Side-chain swaps in an antibody against a helix-turn-helix regulator

The target was a helix-turn-helix transcriptional regulator from Glutamicibacter, or possibly one domain of it. Its site spanned helices and loops, mixing positively charged side chains with hydroxyl groups and hydrophobic patches.

Target sequence: MDVDNPITQSIAAQLRARMAEKKIAVKELAEDTGIKLVSLSRYINGKRDIPASTFAIICGSLGLDGGKVLNEALKEFTG

Starting antibody Fv: VH: EVQLVESGGGLVQPGGSLRLSCAASGFTISDYVMDWVRQAPGKGLEWVADVDLAEDTTIYNQRFKGRFTLSVDRSKNTLYLQMNSLRAEDTAVYYCARTAKDEGYFLYWGQGTLVTVSS VL: DIQMTQSPSSLSASVGDRVTITCKASQDVNDELAWYQQKPGKAPKLLIYSASSLQTGVPSRFSGSGSGTDFTLTISSLQPEDFATYYCQQALFDSTTFGQGTKVEIK

Predicted structure:
């Protein structure tokens, strides 16, 4: 269930931080993306790795640059 | 023991209405996502709608264009499907289903109730 | 809506045969895929969830594989009780969808 990958956890934390910044609830993200609420909840809480296409959809909804999210995750845990 | 028992199916004329019931036992309906799935005679499975009572969220298959409405009676632990403006293509067995905890897969199913829409 | 396409639509096989059924999603559904067995007059029964996880009580001759868009259900040695119709389901998106079904007939 929980993913031990620090990159996955960093990505999930960044998504949650953006949601908090924009005051977007998981339900609203689900409505905008068309992804099931239970699936989104697993992704944003770091319980599963996010596939690239799903990550792009979520980032688009949140107004995030996916490349910057990935670079930040790599910097935090790889050095 | 988890059980789901559908009722309320029958013969109805086009344009008519019918309310299906799904009585749940062995669990509290508000703790899970509950679904309706239908199957026309000789055809495959088609998802109709679900409700997540904990999140106060109901989602419908857009194919039904607002003709179907979910509701729940928590005191009776029962899910309902109100079907209006029925058409011949709505003829199907209607199943009530419960997902696994925090999943979108249908672990428990009722026996189904047949709705026939015919003149 | 995500289209789920199963192949073949039907097949005939002998007891003991290895049976393979495929399911193709019109877009990436990760591993959010389930397989169901349905016998005539009965409700569907969950066999496989999360693409490859065997549901409790399901015989080990059933297995699932794949991720993304291409998924496979395998019955390693077909038994008489496996005569049924099999459905895949994607559960990633809120409008969950099923494949059209694959009917398995025993020769």
């Amino acid at each position: 269930m929980d993913v031990d990958n620090p990159i996955t956890q960093s990505i999930a934390a960044q998504l949650r931080a953006r949601m908090a910044e924009k005051k977007i609830a998981v339900k609203e993200l689900a409505e905008d993306t068309g992804i099931k609420l239970v699936s989104l909840s697993r992704y944003i809480n770091g319980k599963r790795d996010i596939p690239a296409s799903t990550f792009a959809i979520i980032c688009g909804s949140l107004g995030l640059d996916g490349g910057k999210v990935l670079n930040e995750a790599l910097k935090e845990f790889t050095g | 023991e988890v059980q789901l028992v559908e009722s309320g199916g029958g013969l109805v004329q086009p344009g008519g209405s019918l309310r299906l019931s799904c009585a749940a036992s062995g669990f509290t309906i508000s703790d899970y996502v509950m679904d309706w799935v239908r199957q026309a005679p000789g055809k495959g499975l088609e998802w109709v709608a679900d409700v997540d009572l904990a999140e106060d969220t109901t989602i419908y298959n857009q194919r039904f264009k607002g003709r179907f409405t979910l509701s729940v009676d928590r005191s009776k632990n029962t899910l309902y499907l109100q079907m209006n403006s029925l058409r011949a293509e709505d003829t199907a067995v209607y199943y009530c289903a419960r997902t696994a905890k925090d999943e979108g897969y249908f672990l428990y199913w009722g026996q189904g109730t047949l709705v026939t829409v015919s003149s | 809506d995500i289209q789920m396409t199963q192949s073949p639509s039907s097949l005939s096989a002998s007891v003991g045969d290895r049976v393979t059924i495929t399911c193709k999603a019109s877009q990436d559904v990760n591993d959010e895929l389930a397989w169901y067995q349905q016998k005539p007059g009965k409700a569907p029964k969950l066999l496989i969830y999360s693409a490859s996880s065997l549901q409790t009580g399901v015989p080990s001759r059933f297995s699932g594989s794949g991720s993304g868009t291409d998924f496979t259900l395998t019955i390693s040695s077909l038994q008489p009780e496996d005569f049924a119709t099999y459905y895949c389901q994607q559960a990633l998106f809120d409008s969950t969808t099923f494949g059209q079904g694959t009917k398995v007939e025993i020769k």

All structures and binding effects here were computed rather than measured, and may be mistaken. Binder residues are marked VH or VL and numbered sequentially along each chain. Each trial altered the template, meaning the best design so far, and was compared with it.

1. The first trial tried VL p.Ser50Asp, p.Ala91Lys and p.Thr96Trp; modelled binding dropped. VL Ser50 had hydrogen-bonded to target Arg48, the VL Ala91 backbone had bonded to target Ser39, and VL Thr96 had grazed target Lys36. A lysine near this positive surface, or a bulky tryptophan, may have fitted poorly, but no reliable pose emerged and the template stayed.

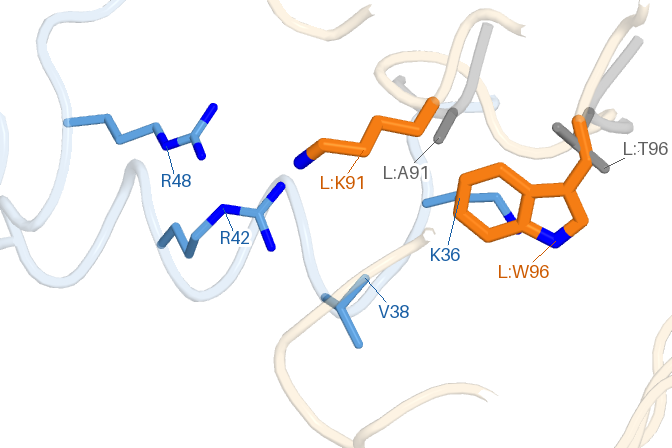
VL p.Ala91Lys and p.Thr96Trp overlaid on the template's pose near target Lys36, Arg42 and Arg48, with old side chains gray, new ones orange and target residues blue. The close-ups each come from a single predicted structure, whose polar contacts are dashed; the text follows the consensus of the predictions, so the two can differ.

2. VL p.Leu92Phe with p.Asp94His was predicted to be roughly affinity-neutral. The phenylalanine kept the packing against target Tyr43 and also reached Ile35 and Thr54, while the histidine added a hydrogen bond to the target Ala30 backbone. Main-chain bonds to target Gly34 and Lys36 survived. The extra contacts brought no evident benefit, and neither swap was kept.

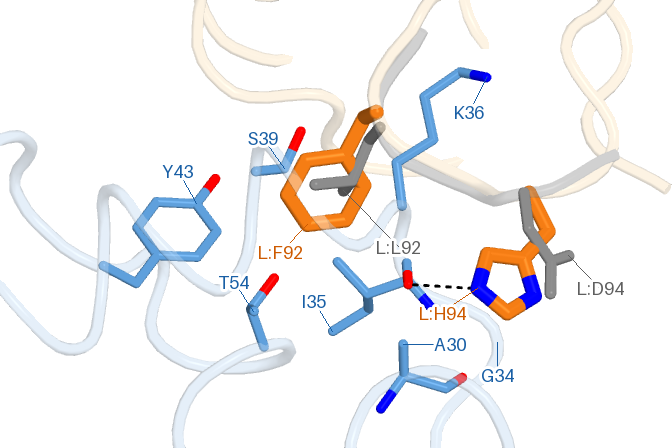
VL p.Leu92Phe and p.Asp94His beside target Ala30, Ile35, Tyr43 and Thr54.

3. In the modelled complex, VH p.Asp56Gly with VL p.Asp28Gly and p.Glu32Gln was an affinity-reducing change. VL Glu32 had formed salt bridges with target Arg42 and Arg48, which neutral glutamine cannot do. VL Asp28 had hydrogen-bonded to target Ser53, and VH Asp56 had only brushed target Lys27. Lost charge was a plausible cause, though the pose was uncertain. The template stood.

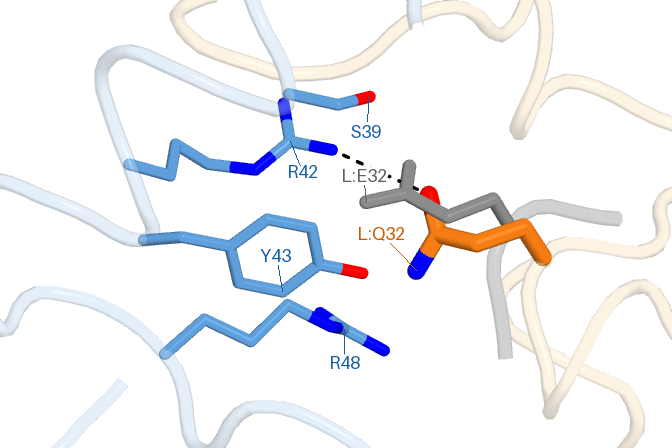
VL p.Glu32Gln among target Ser39, Arg42, Tyr43 and Arg48.

4. Introducing VL p.Leu92Pro and p.Phe93Tyr decreased predicted affinity, and both were discarded. VL Leu92 had paired its backbone with that of target Lys36, and VL Phe93 had rested on target Ile35. Proline may have distorted the loop, or the added hydroxyl may have suited that hydrophobic contact poorly; there was no dependable pose to consult.

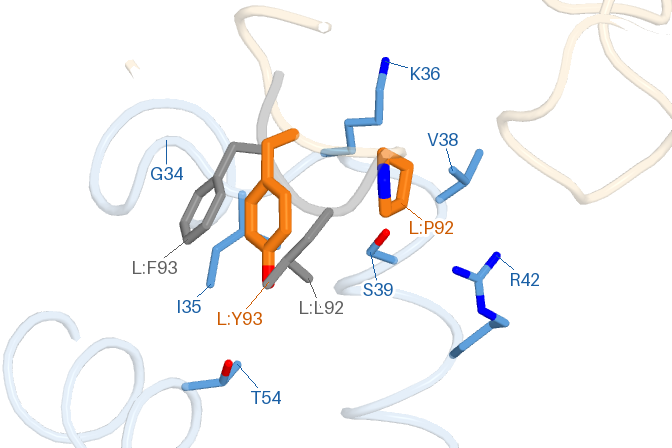
VL p.Leu92Pro and p.Phe93Tyr overlaid on the template's pose near target Ile35 and Lys36.

5. Following VH p.Glu55Tyr and p.Asp102Ala with VL p.Glu32Thr, the binder was expected to bind more weakly. VH Glu55 had lain against target Leu37, and VH Asp102 had made a backbone hydrogen bond to target Arg42. The variant could not be placed reliably, perhaps because it shed acids, including the arginine-pairing VL Glu32, opposite a basic site. It was dropped.

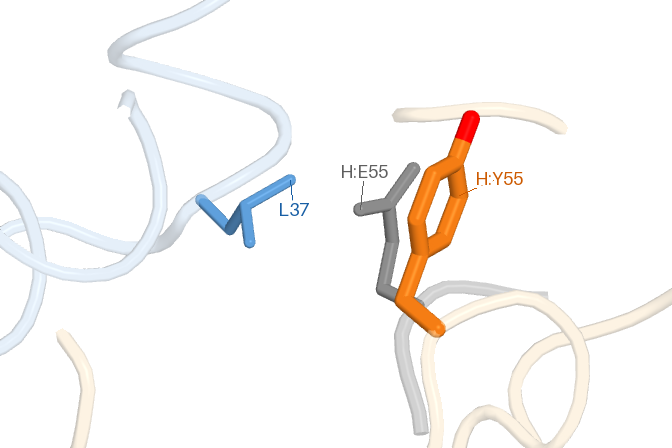
VH p.Glu55Tyr overlaid on the template's pose beside target Leu37.

6. Checked in silico, VH p.Asp102Pro with VL p.Phe93Glu looked like a downgrade. Proline could have disturbed the backbone bond to target Arg42, while glutamate put a charge where a ring had covered target Ile35. With no trustworthy pose, both explanations remained guesses, and the template was unchanged.

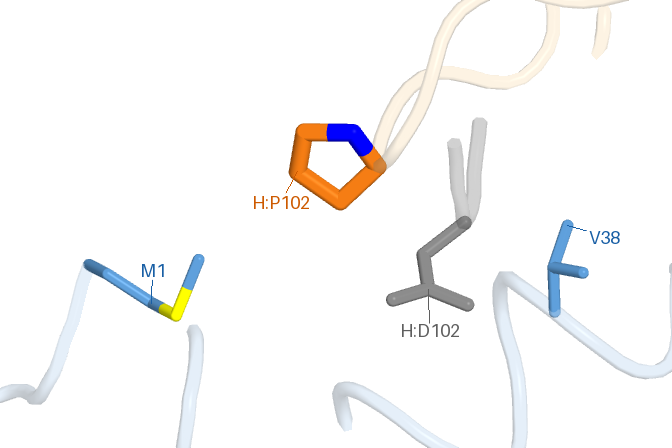
VH p.Asp102Pro overlaid on the template's pose near target Met1 and Val38.

7. This trial tried VH p.Asp102Asn with VL p.Leu92Phe; binding fell, per the model, and the pose was unresolved. The phenylalanine, replacing a leucine against target Tyr43, had been tolerated in trial 2 with a different partner swap. That cast suspicion, without proof, on the charge lost near target Arg42. Neither swap was retained.

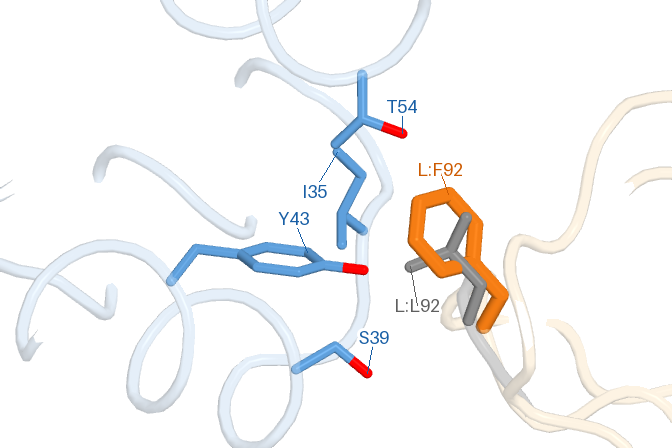
VL p.Leu92Phe with target Ile35, Ser39, Tyr43 and Thr54.

8. The computed verdict on VL p.Asp28Val, p.Asp31Thr and p.Leu92Gly was affinity-reducing. The original side chains had supplied, respectively, a hydrogen bond to target Ser53, a salt bridge to target Arg48 and packing against target Tyr43. Their replacements probably could not fill those roles, although no firm pose confirmed it. The template held.

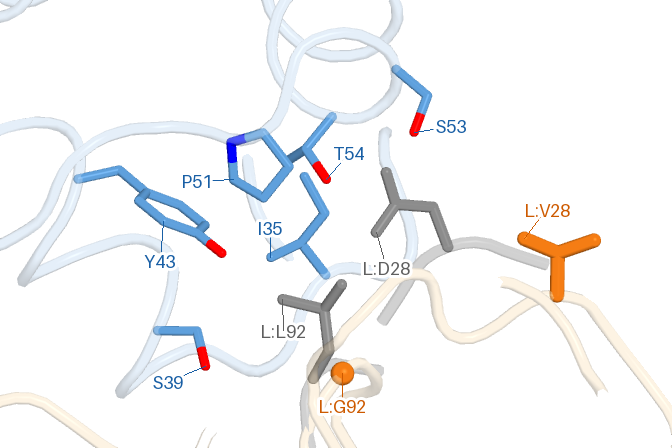
VL p.Leu92Gly and p.Asp28Val near target Tyr43, Pro51 and Ser53.

9. For the modelled complex, VH p.Thr57Phe with VL p.Leu92Asp was a strongly affinity-enhancing change. Where threonine had scarcely reached target Lys27, VH Phe57 lay across the helix at target Lys27, Ala30 and Glu31 and also met Leu37. Even charged residues offer a ring carbon-rich stems to lean on. VL Asp92 preserved leucine's contacts and added hydrogen bonds to target Ser39 and Tyr43, whose hydroxyls suit a carboxylate. VL Thr96 also gained a hydrogen bond to target Lys36. This variant became the template.

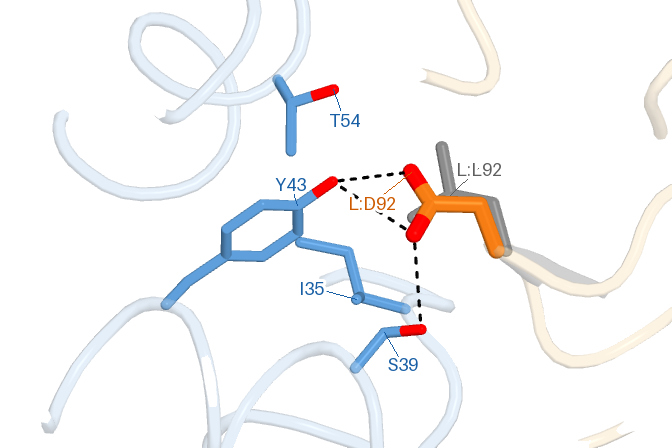
VL p.Leu92Asp with target Ile35, Ser39, Tyr43 and Thr54.

10. Introducing VH p.Asp56Ser with VL p.Asn30Gly and p.Asp92Leu lowered computed affinity. Glycine gave up VL Asn30's hydrogen bonds to target Tyr43, Arg48 and the Asp49 backbone, and leucine surrendered those from VL Asp92 to target Ser39 and Tyr43. VH position 56 stayed peripheral. VL Glu32 picked up bonds to target Ser39 and Tyr43, apparently too little compensation, and the template remained.

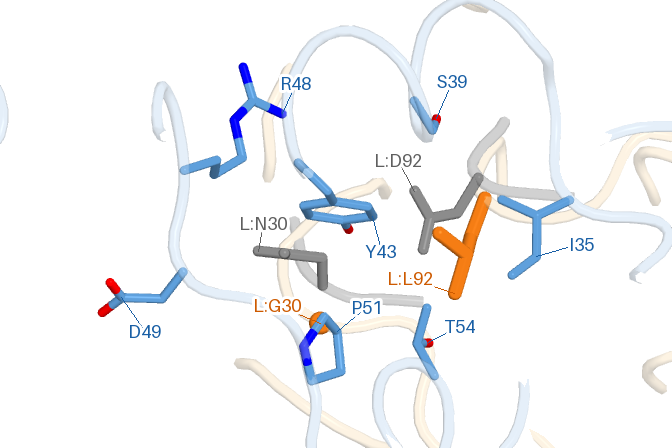
VL p.Asp92Leu and p.Asn30Gly near target Ser39, Tyr43, Arg48 and Asp49.

11. Following VL p.Asn30Met and p.Asp94Arg, predicted binding was far weaker. Methionine could not reproduce asparagine's polar network around target Tyr43, and arginine brought positive charge to a position that had touched target Lys36. Either might explain the lack of a settled pose. Both were set aside.

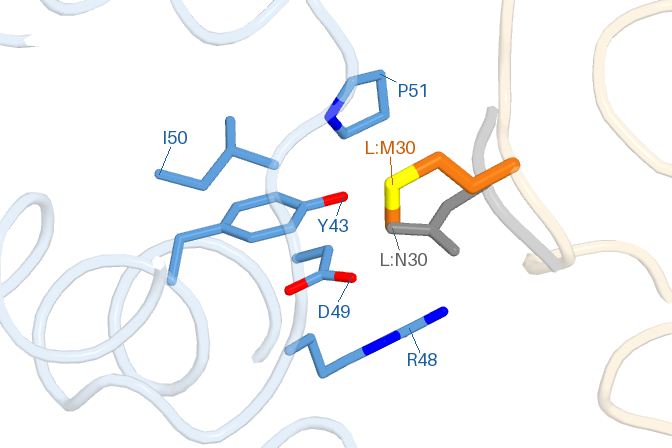
VL p.Asn30Met overlaid on the template's pose near target Tyr43, Arg48 and Asp49.

12. Checked in silico, VH p.Gly104Asn with VL p.Ser95Asn looked like an upgrade. Glycine had hardly met target Lys36, whereas VH Asn104 packed against it and hydrogen-bonded to target Ser39. Elsewhere, VL Phe93 reached target Thr54, and target Lys36 traded its bond with VL Thr96 for a salt bridge with VL Asp94. VL Asn95 made no lasting contact but may have influenced its loop. Both swaps entered the template.

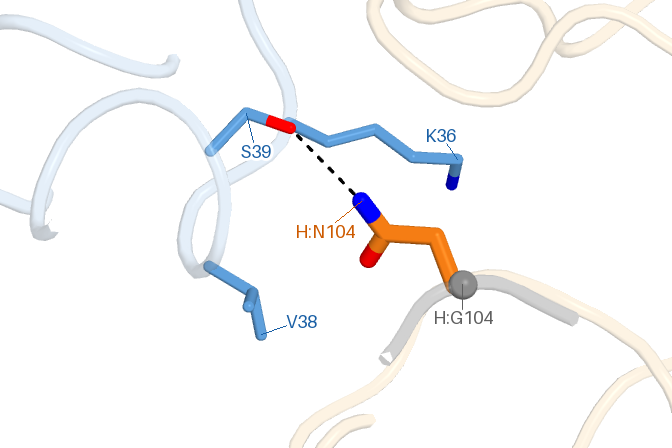
VH p.Gly104Asn beside target Lys36, Val38 and Ser39.

13. Next came VL p.Glu32Asp with p.Asp94Glu; modelled binding dropped. VL Glu94 kept the salt bridge to target Lys36. The shorter VL Asp32 held target Arg48 and gained a bond to Ser39 but lost Arg42, suggesting that reach mattered as well as charge. The template stayed.

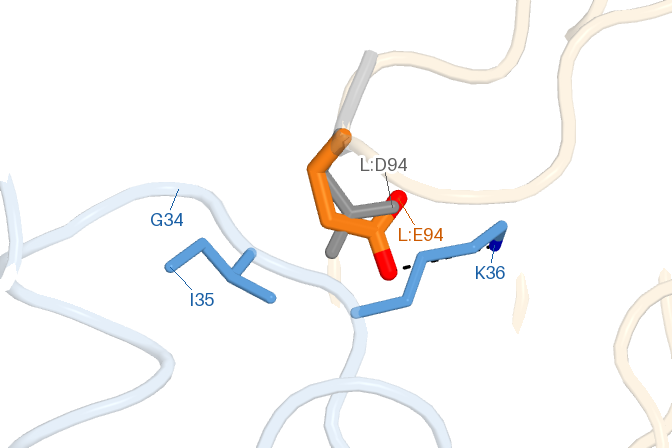
VL p.Asp94Glu beside target Gly34, Ile35 and Lys36.

14. The prediction for VH p.Phe57Tyr and p.Asn104Gly with VL p.Asp94Thr was affinity-reducing. Tyrosine lost the ring's contact with target Ala30, and glycine removed the bond to target Ser39. VL Thr94 exchanged a salt bridge for hydrogen bonds to the target backbone from Gly34 to Lys36. The losses seemingly outweighed those gains, and nothing was carried forward.

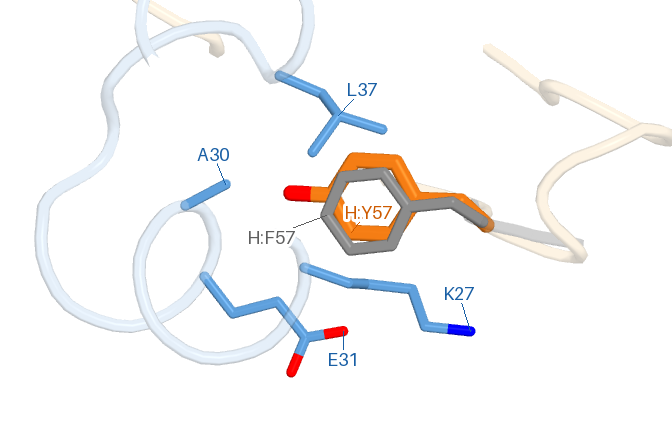
VH p.Phe57Tyr with target Lys27, Ala30, Glu31 and Leu37.

15. In the computed complex, VH p.Phe57Tyr with VL p.Phe93Ile was a sharply affinity-reducing change. VH Phe57 had covered the patch around target Ala30, and VL Phe93 had contacted target Ile35 and Thr54. An added hydroxyl and a smaller, branched side chain may have spoiled these fits, but no credible pose was available to show it. The template stood.

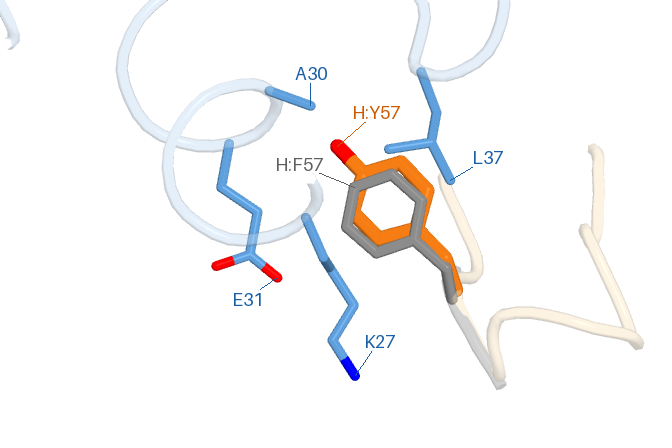
VH p.Phe57Tyr near target Lys27, Ala30, Glu31 and Leu37.

16. Introducing VH p.Glu55Asp and p.Asp102Leu greatly decreased predicted affinity and left the pose in doubt. VH Glu55 had made a backbone hydrogen bond to target Lys27 and leaned on Leu37, which aspartate may have been too short to reach. Leucine removed an acid near target Arg42, as had every other swap at VH Asp102. Neither change was kept.

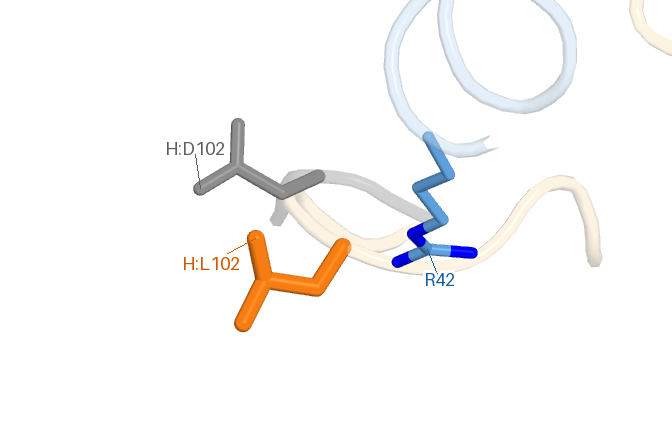
VH p.Asp102Leu overlaid on the template's pose beside target Arg42.

17. Following VH p.Val33Thr with VL p.Gln27Leu and p.Asp94Gln, the binder was predicted to bind more strongly. VL position 27 went from skimming target Ile57 to packing against Ser53. VL Gln94 gave up the salt bridge to target Lys36 but hydrogen-bonded to the target backbone at Ala30 and Ile35, a role suited to a long, neutral amide. VL Phe93 lost touch with target Thr54, and VH Thr33, like valine, made no stable contact. All three swaps were kept, their separate contributions unknown.

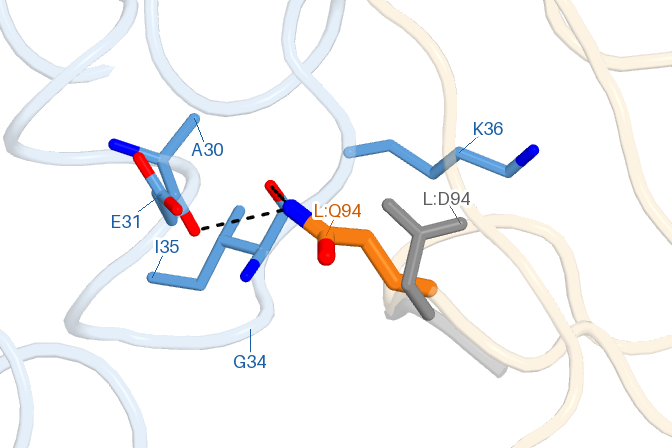
VL p.Asp94Gln among target Ala30, Gly34, Ile35 and Lys36.

The design from trial 17 was the best overall, with predicted binding far better than at the start. It carried VH p.Val33Thr, p.Thr57Phe and p.Gly104Asn, plus VL p.Gln27Leu, p.Leu92Asp, p.Asp94Gln and p.Ser95Asn.

Final design: VH: EVQLVESGGGLVQPGGSLRLSCAASGFTISDYTMDWVRQAPGKGLEWVADVDLAEDFTIYNQRFKGRFTLSVDRSKNTLYLQMNSLRAEDTAVYYCARTAKDENYFLYWGQGTLVTVSS VL: DIQMTQSPSSLSASVGDRVTITCKASLDVNDELAWYQQKPGKAPKLLIYSASSLQTGVPSRFSGSGSGTDFTLTISSLQPEDFATYYCQQADFQNTTFGQGTKVEIK

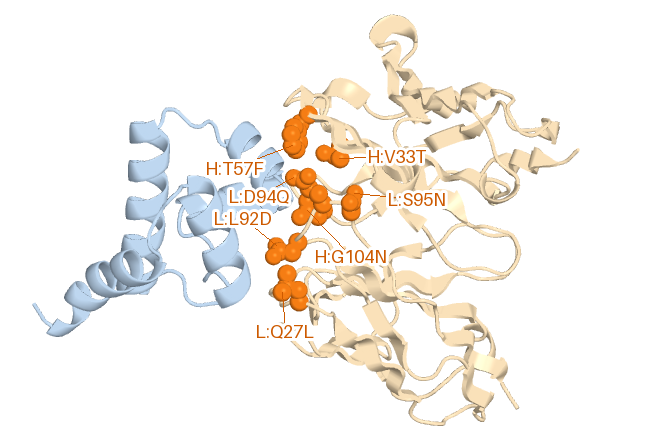
The whole final complex, with the target pale blue, the binder pale orange and side chains that differ from the start as orange spheres.

The predictions favored acids facing the target's basic residues: VH Asp50 at target Lys36, VH Asp102 and Glu103 at target Arg42, VL Asp31 at target Arg48, and VL Glu32 spanning both arginines. They favored compact hydrogen-bonding groups, VL Asn30, VL Asp92 and VH Asn104, around target Ser39 and Tyr43. Phenylalanines at VH 57 and VL 93 covered the patches around target Leu37 and Ile35, while VL 92 and 94 paired their backbones with the target loop, with glutamine at VL 94 adding side-chain bonds.

The predictions disfavored variants that neutralized or shortened VL Glu32, replaced VH Glu55, VH Asp102, VL Asn30 or either phenylalanine, or put proline, lysine or arginine into the contacting loops. Because swaps always came in groups, these preferences are firmer as a pattern than for any single residue.